Designing a minibinder against ClpS

The target is the Clp protease adapter ClpS from a Deltaproteobacteria bacterium: MQMASGGKKDNNRRDGERKEGIGVLEREKVNTKRPKLYRVILHNDDYTTQEFVTHVLVLFFHKSPTEAAHLMLQAHMTGIATIGVYTKDIAESKVNKVMDYARENEHPLLLSMEPDE

The starting binder, 84 residues long: MEELKREFREIIEILLRDGDPKDAEMYQLMIDFVNSEKFSIDDMIWLLMVAIMEAEKEDSEIAKEAKKKAEELLRKAEEERRRQ

Computed backbone of the complex, before any changes:
């Protein structure tokens, strides 16, 4: 069966069977290809009602009413609160959807996102 | 309004001392907020509703007492808001 031409012998016998280089490469790929995470930030303002902010936190971020109250108190007392941590695309989608929804309802609610260190 | 604030602080202090420790930061922020210049009757009503909801999750005599006090204060606060 030496009719199996095509260099199969060289590739498989030498490096394929040991695969130590491949194992290292796979760890390297995993380490370098981890998606970056972003935190979504609630900003305090004096004009958006507590009812609307609660509604947004429940509807778009799946917070309980007490979790929403906690975030709103943090934002009120310190200026900002972190709503949650997401991959970049998800954070962008949530920020854009919520800000569009707020503008449709005539609220100046501000969300932002930043890398989660 | 100052009498309502005193009653509010008393309720939240009970919850801070004897309530679920996971909520302690929230209750402390409520105390700080009630002491601020911007604290309104609408804020009190909102936070009383939050405290009642949280107390309903607990099956303790302290939570039942705090809930009862919060419900009584909520009625007073709603009455005060209507007069404004």
């Amino acid at each position: 069966m030496q009719m199996a031409s095509g260099g199969k012998k060289d590739n498989n016998r030498r490096d394929g069977e040991r695969k130590e280089g491949i194992g290292v490469l796979e760890r390297e790929k995993v380490n370098t290809k981890r998606p970056k995470l972003y935190r979504v930030i609630l900003h305090n303002d004096d004009y958006t009602t507590q009812e609307f902010v609660t509604h947004v936190l429940v509807l778009f971020f799946h917070k309980s009413p007490t979790e929403a109250a906690h975030l709103m108190l943090q934002a009120h007392m310190t200026g900002i609160a972190t709503i949650g941590v997401y991959t970049k695309d998800i954070a962008e989608s949530k920020v854009n959807k919520v800000m569009d929804y707020a503008r449709e309802n005539e609220h100046p609610l501000l969300l932002s996102m930043e890398p989660d260190e | 309004m100052e009498e309502l604030k005193r009653e509010f602080r008393e309720i939240i202090e009970i919850l801070l001392r004897d309530g679920d420790p996971k909520d302690a930061e929230m209750y402390q922020l409520m105390i700080d907020f009630v002491n601020s210049e911007k604290f309104s009757i609408d804020d009190m009503i909102w936070l009383l509703m939050v405290a009642i909801m949280e107390a309903e999750k607990e099956d303790s005599e302290i939570a039942k007492e705090a809930k009862k006090k919060a419900e009584e204060l909520l009625r007073k606060a709603e009455e005060e808001r209507r007069r404004q």

The site is mostly helical. Target residues P65, A69, M72, L73 and M77 offer a nonpolar surface, bordered by polar Q50, T66, H70 and Q74, and the binder lays its second and third helices against it. Structures and outcomes alike are computed, with each effect judged by comparing predicted interfaces, and nothing is measured.

1. The first round is W46Q/E54S, both in helix 3. Binder W46 rests on target Q50, A69 and M72, while E54 hydrogen-bonds to target T66. The variant is predicted to reduce affinity sharply, and no reliable pose emerges. Losing the broad indole surface is a plausible cause, though the shorter serine may also cost something.

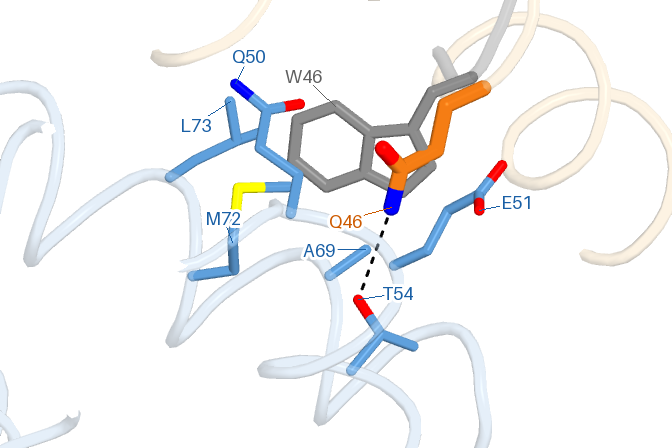
W46Q near target Q50, A69, M72 and L73, with the old side chain in gray, the new one in orange and target residues in blue. These views use one predicted model apiece and draw its polar contacts as dashes; the text follows the consensus of the predictions, so the two can differ.

2. S40N/E54Q changes a loop serine with no steady contact and the glutamate bonded to target T66. The modelled binder outperforms the running best, and both edits are carried forward. N40 stays off the target and Q54 only grazes T66, but binder F33, W46 and M53 gain packing on target M77, L73 and T66, respectively. Polar links to target D46 and Q50 lapse. Better nonpolar seating may explain the gain, which belongs to the pair.

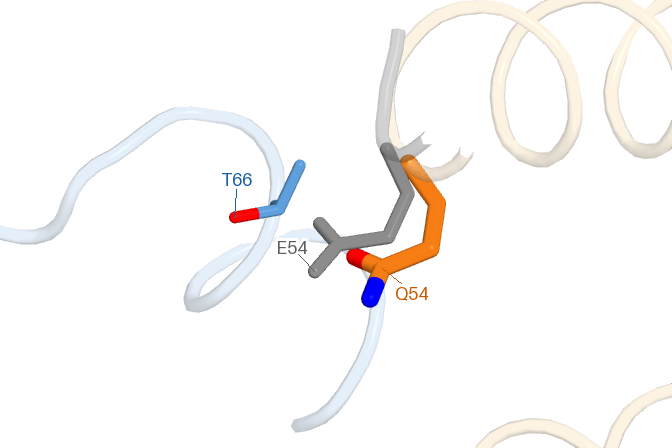
E54Q beside target T66.

3. D43S shortens a helix 3 aspartate that now has no steady partner. The prediction is a large decline from the running best. S43 brushes target Q50 and H76, and binder Q54 bonds to target T66, but helix 2 loses its contacts with target Q74 and M77. That distant loosening may matter, though the local contacts do not explain it.

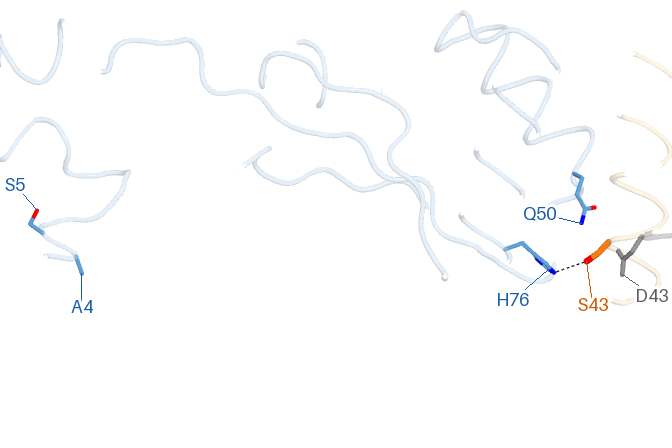
D43S near target Q50 and H76.

4. E37P/M49E alters a loop residue and a helix 3 residue, neither in steady contact with the target. This binder is expected to bind far more loosely, and it cannot be placed with confidence. Proline restricts the backbone and glutamate puts a charge where a nonpolar chain was, so either could disturb the binder's own structure.

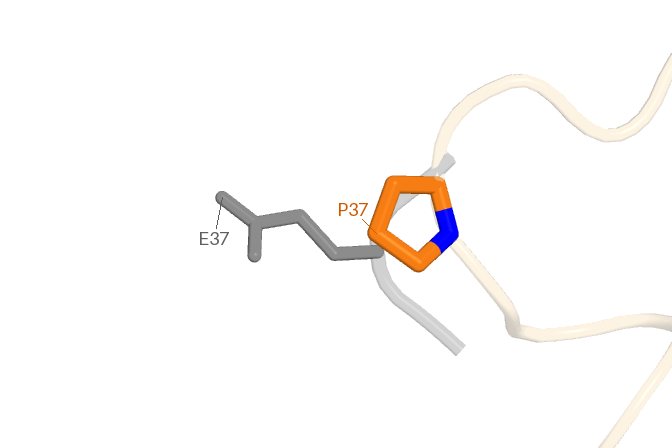
E37P, with no target residue close enough to draw.

5. M26F replaces a helix 2 methionine lying against target H70. The edit is predicted to enhance affinity and is kept. The ring reaches target A69 and L73 as well as H70, and binder E25 switches its hydrogen bond from target Q74 to H70. In this pose the phenyl group probably covers the nonpolar patch more fully.

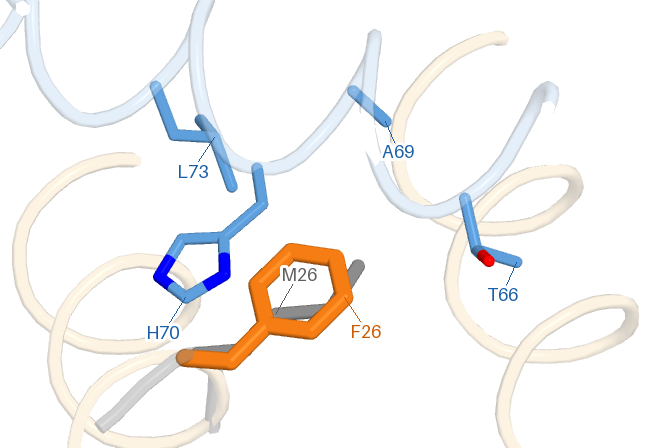
M26F among target T66, A69, H70 and L73.

6. E37K/D43S pairs a charge reversal in the loop, away from the target, with a change to the aspartate now grazing target Q50. The modelled binder performs about like the running best, so neither edit is kept. S43 hydrogen-bonds to Q50, K37 finds no partner, and some packing is traded elsewhere. Compared with round 3, the effect of D43S seems to depend on the surrounding sequence.

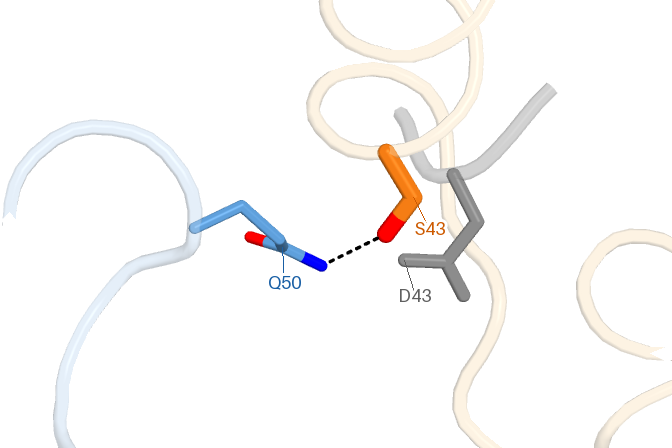
D43S beside target Q50.

7. L29I swaps isomers at a helix 2 position touching target L73, Q74 and M77. The computed result is a steep decline, with no dependable pose. Isoleucine is just as nonpolar but branches closer to the backbone, so it may fit this surface or the helix less well.

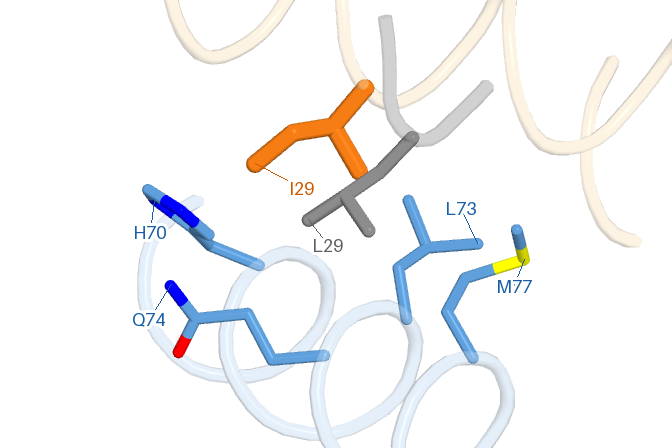
L29I facing target H70, L73, Q74 and M77.

8. E58R reverses a helix 3 charge that has no steady target contact. Binding is predicted to be much looser, and the complex is left uncertain. The contacts offer no explanation.

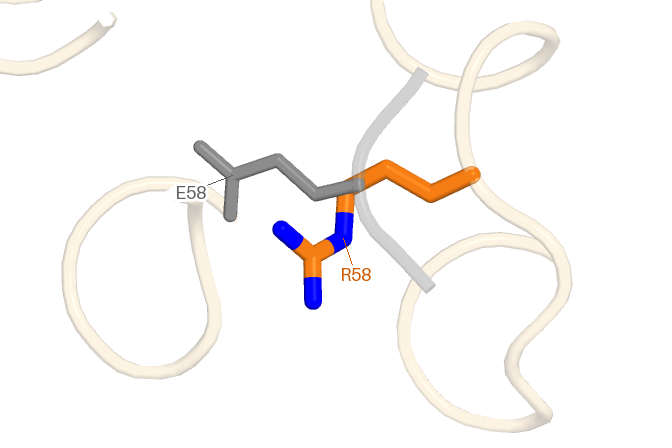
E58R, with no target residue in drawing range.

9. M53R changes the helix 3 methionine resting on target P65. The variant is expected to lower affinity greatly and has no trustworthy pose. A proline ring suits a nonpolar neighbor and probably offers little to a charged guanidinium group.

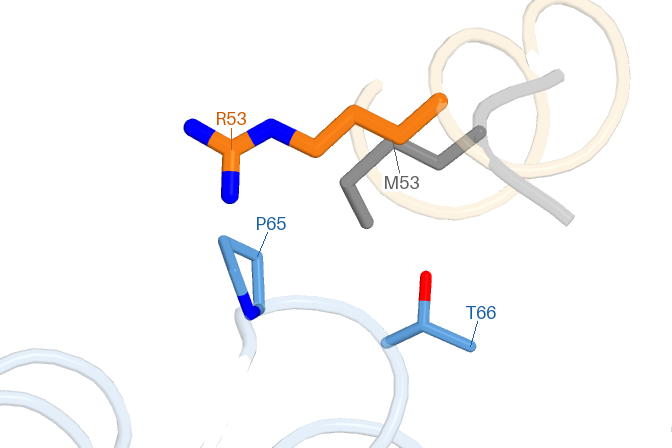
M53R near target P65 and T66.

10. E25R/F26Y edits two helix 2 neighbors: E25 hydrogen-bonds to target H70, and F26 covers target A69, H70 and L73. In the prediction, the binder falls far short of the running best, with no settled placement. Arginine may pair poorly with the histidine, or the tyrosine hydroxyl may lack room. The two effects cannot be separated.

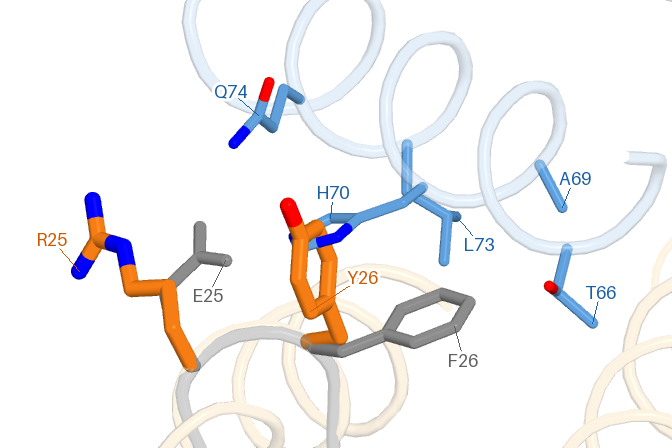
E25R/F26Y near target A69, H70, L73 and Q74.

11. E25D/F26S shortens the same two side chains, both in contact with target H70. The prediction is an improvement, and this becomes the running best. S26 hydrogen-bonds to H70 and lies against it, while D25 hardly touches it. The pose shifts: binder D23 and Y27 meet target T66, and L29 meets H70 but leaves Q74, while F33 leaves target H76 and M77. The smaller pair probably lets helix 2 settle differently, so a ring at 26 is only one way to serve this patch.

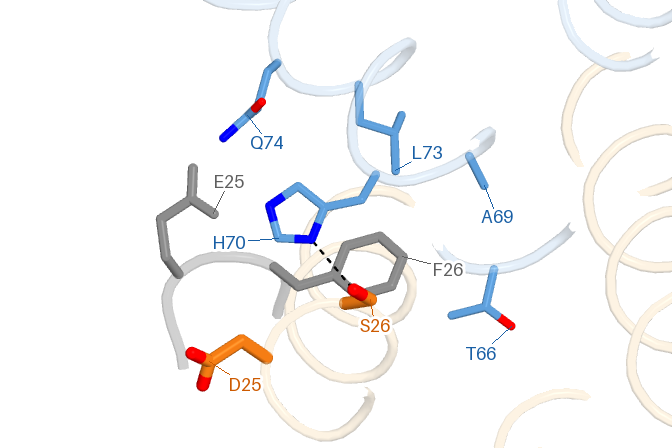
E25D/F26S near target T66, A69, H70 and L73.

12. Y27M/Q54L changes two residues touching target T66. Binder Q54 now also rests on target P65 and hydrogen-bonds to both the backbone and side chain of T66. Much looser binding is predicted, without a convincing pose. Leucine cannot make those bonds, which is a likely cost, although the lost tyrosine may contribute.

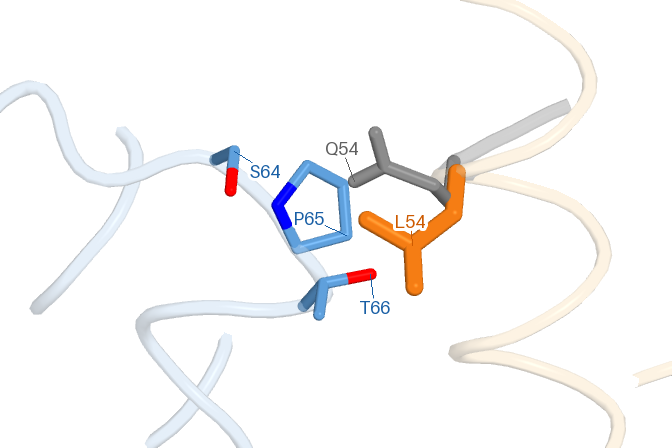
Q54L near target S64, P65 and T66.

13. F33N/W46Q replaces two aromatics. F33 touches target L73, while W46 spans target Q50, A69, M72 and L73 and hydrogen-bonds to T54. The variant is predicted to weaken affinity greatly, and its placement is unresolved. Small amides presumably cover this nonpolar surface poorly. That agrees with round 1, though W46Q is never tested alone.

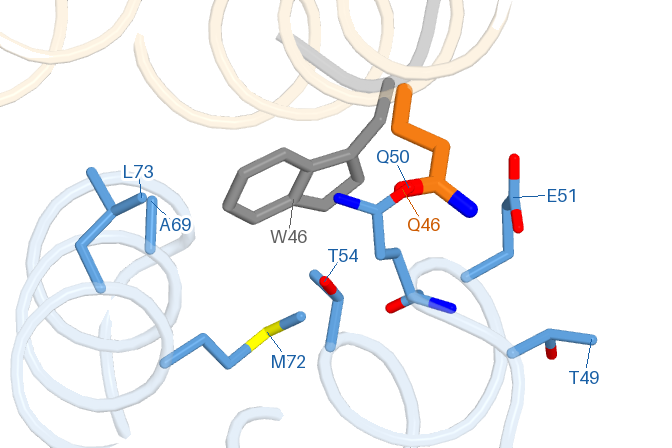
W46Q near target Q50, T54, A69, M72 and L73.

14. D23N/Q54E trades acid and amide at two positions touching target T66, moving a negative charge from helix 2 to helix 3. The modelled binder roughly matches the running best, which stays. N23 keeps its packing and E54 keeps the hydrogen bonds, though a few contacts elsewhere drop away. In this pairing, hydrogen bonding at 54 seems to matter more than charge.

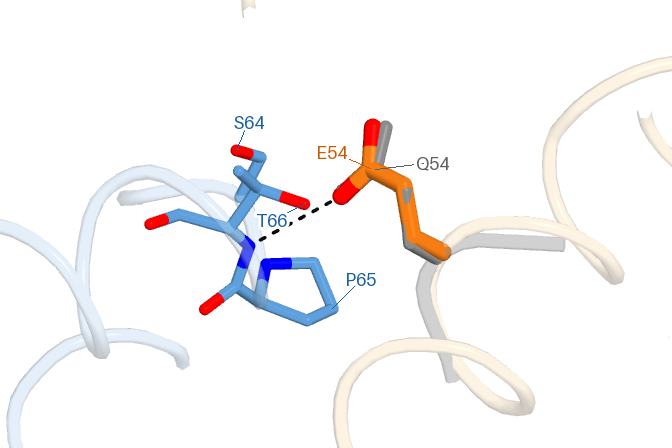
Q54E near target S64, P65 and T66.

15. F33M/M53A changes the residues resting on target L73 and P65, respectively. The computed outcome is a large decline, and no pose is well supported. Both replacements are nonpolar, but one gives up a flat ring and the other most of its length, so lost packing is the likely trouble.

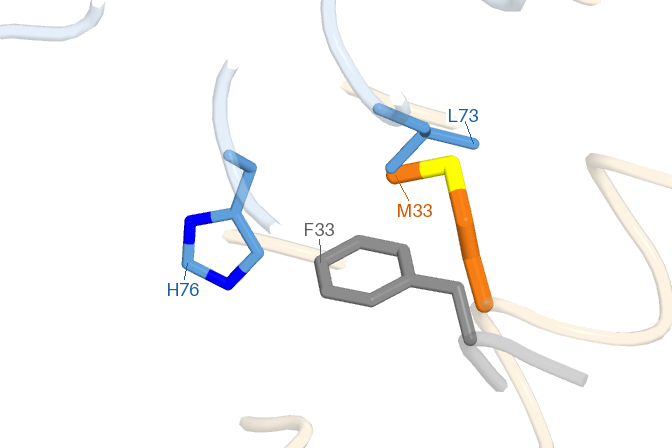
F33M near target L73 and H76.

16. V50I adds a carbon to the helix 3 valine over target P65 and A69. The binder is expected to bind much as before, and the valine stays. I50 keeps both contacts, while binder M49 loses target E51. There appears to be room for the extra carbon but no benefit from it.

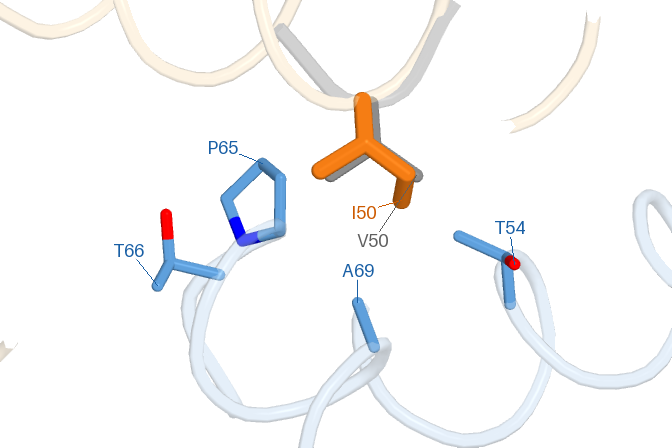
V50I near target T54, P65, T66 and A69.

17. L29M/Q54M replaces the leucine on target H70, L73 and M77 and the glutamine bonded to target T66. Predicted affinity falls a long way, with no credible pose. Methionine lacks both leucine's branched shape and glutamine's amide. Either loss could matter, consistent with rounds 7 and 12.

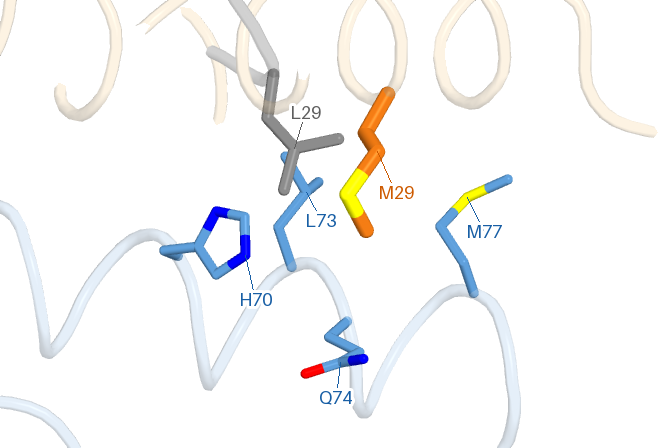
L29M facing target H70, L73, Q74 and M77.

18. D23I/M49I puts isoleucine at positions touching target T66 and E51, respectively. The modelled binder does far worse than the running best. I23 still meets T66 and binder F33 regains target H76, but I49 has no steady contact, and binder Q54 and K57 lose packing on target P65 and S64. Two beta-branched residues may unsettle the helices, though these modest contact changes hardly account for the size of the drop.

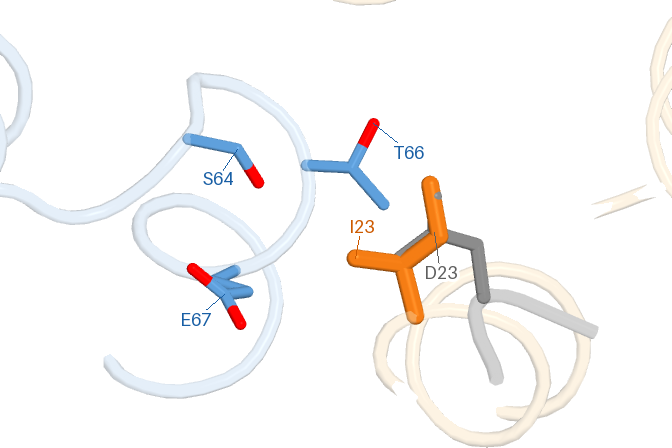
D23I near target S64, T66 and E67.

The best design overall comes from round 11 and carries E25D/M26S/S40N/E54Q relative to the start. It is predicted to bind far better than the starting design, with a confidently modelled interface.

Its sequence is: MEELKREFREIIEILLRDGDPKDADSYQLMIDFVNSEKFNIDDMIWLLMVAIMQAEKEDSEIAKEAKKKAEELLRKAEEERRRQ

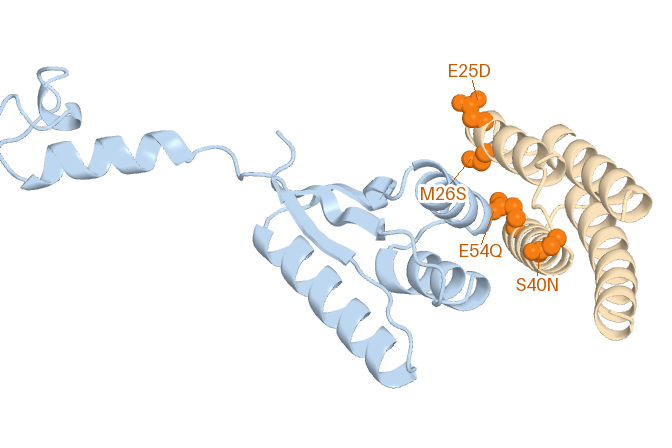
The final complex, with the target in pale blue, the binder in pale orange and side chains that differ from the start as orange spheres.

The predictions favor a well-fitted nonpolar center. That means leucine at binder position 29 against target H70, L73 and M77, aromatics at 33 and 46 over target L73 and M72, valine or isoleucine at 50 over target A69, and methionine at 53 on target P65. The evidence for the aromatics comes only from paired edits.

At the rim, they favor glutamine or glutamate at binder position 54, able to hydrogen-bond to target T66, and serine at 26, alongside D25, bonding to target H70. Phenylalanine at 26 also helps in the earlier pose. In the final model, binder D23, Y27 and M30 gather around target T66, K22 forms a salt bridge with target E67, and D43 bonds to target Q50.

The predictions argue against shrinking or charging the nonpolar center, reshaping L29, or making position 54 nonpolar. Positions off the interface also call for care, since E58R alone is predicted to be very costly.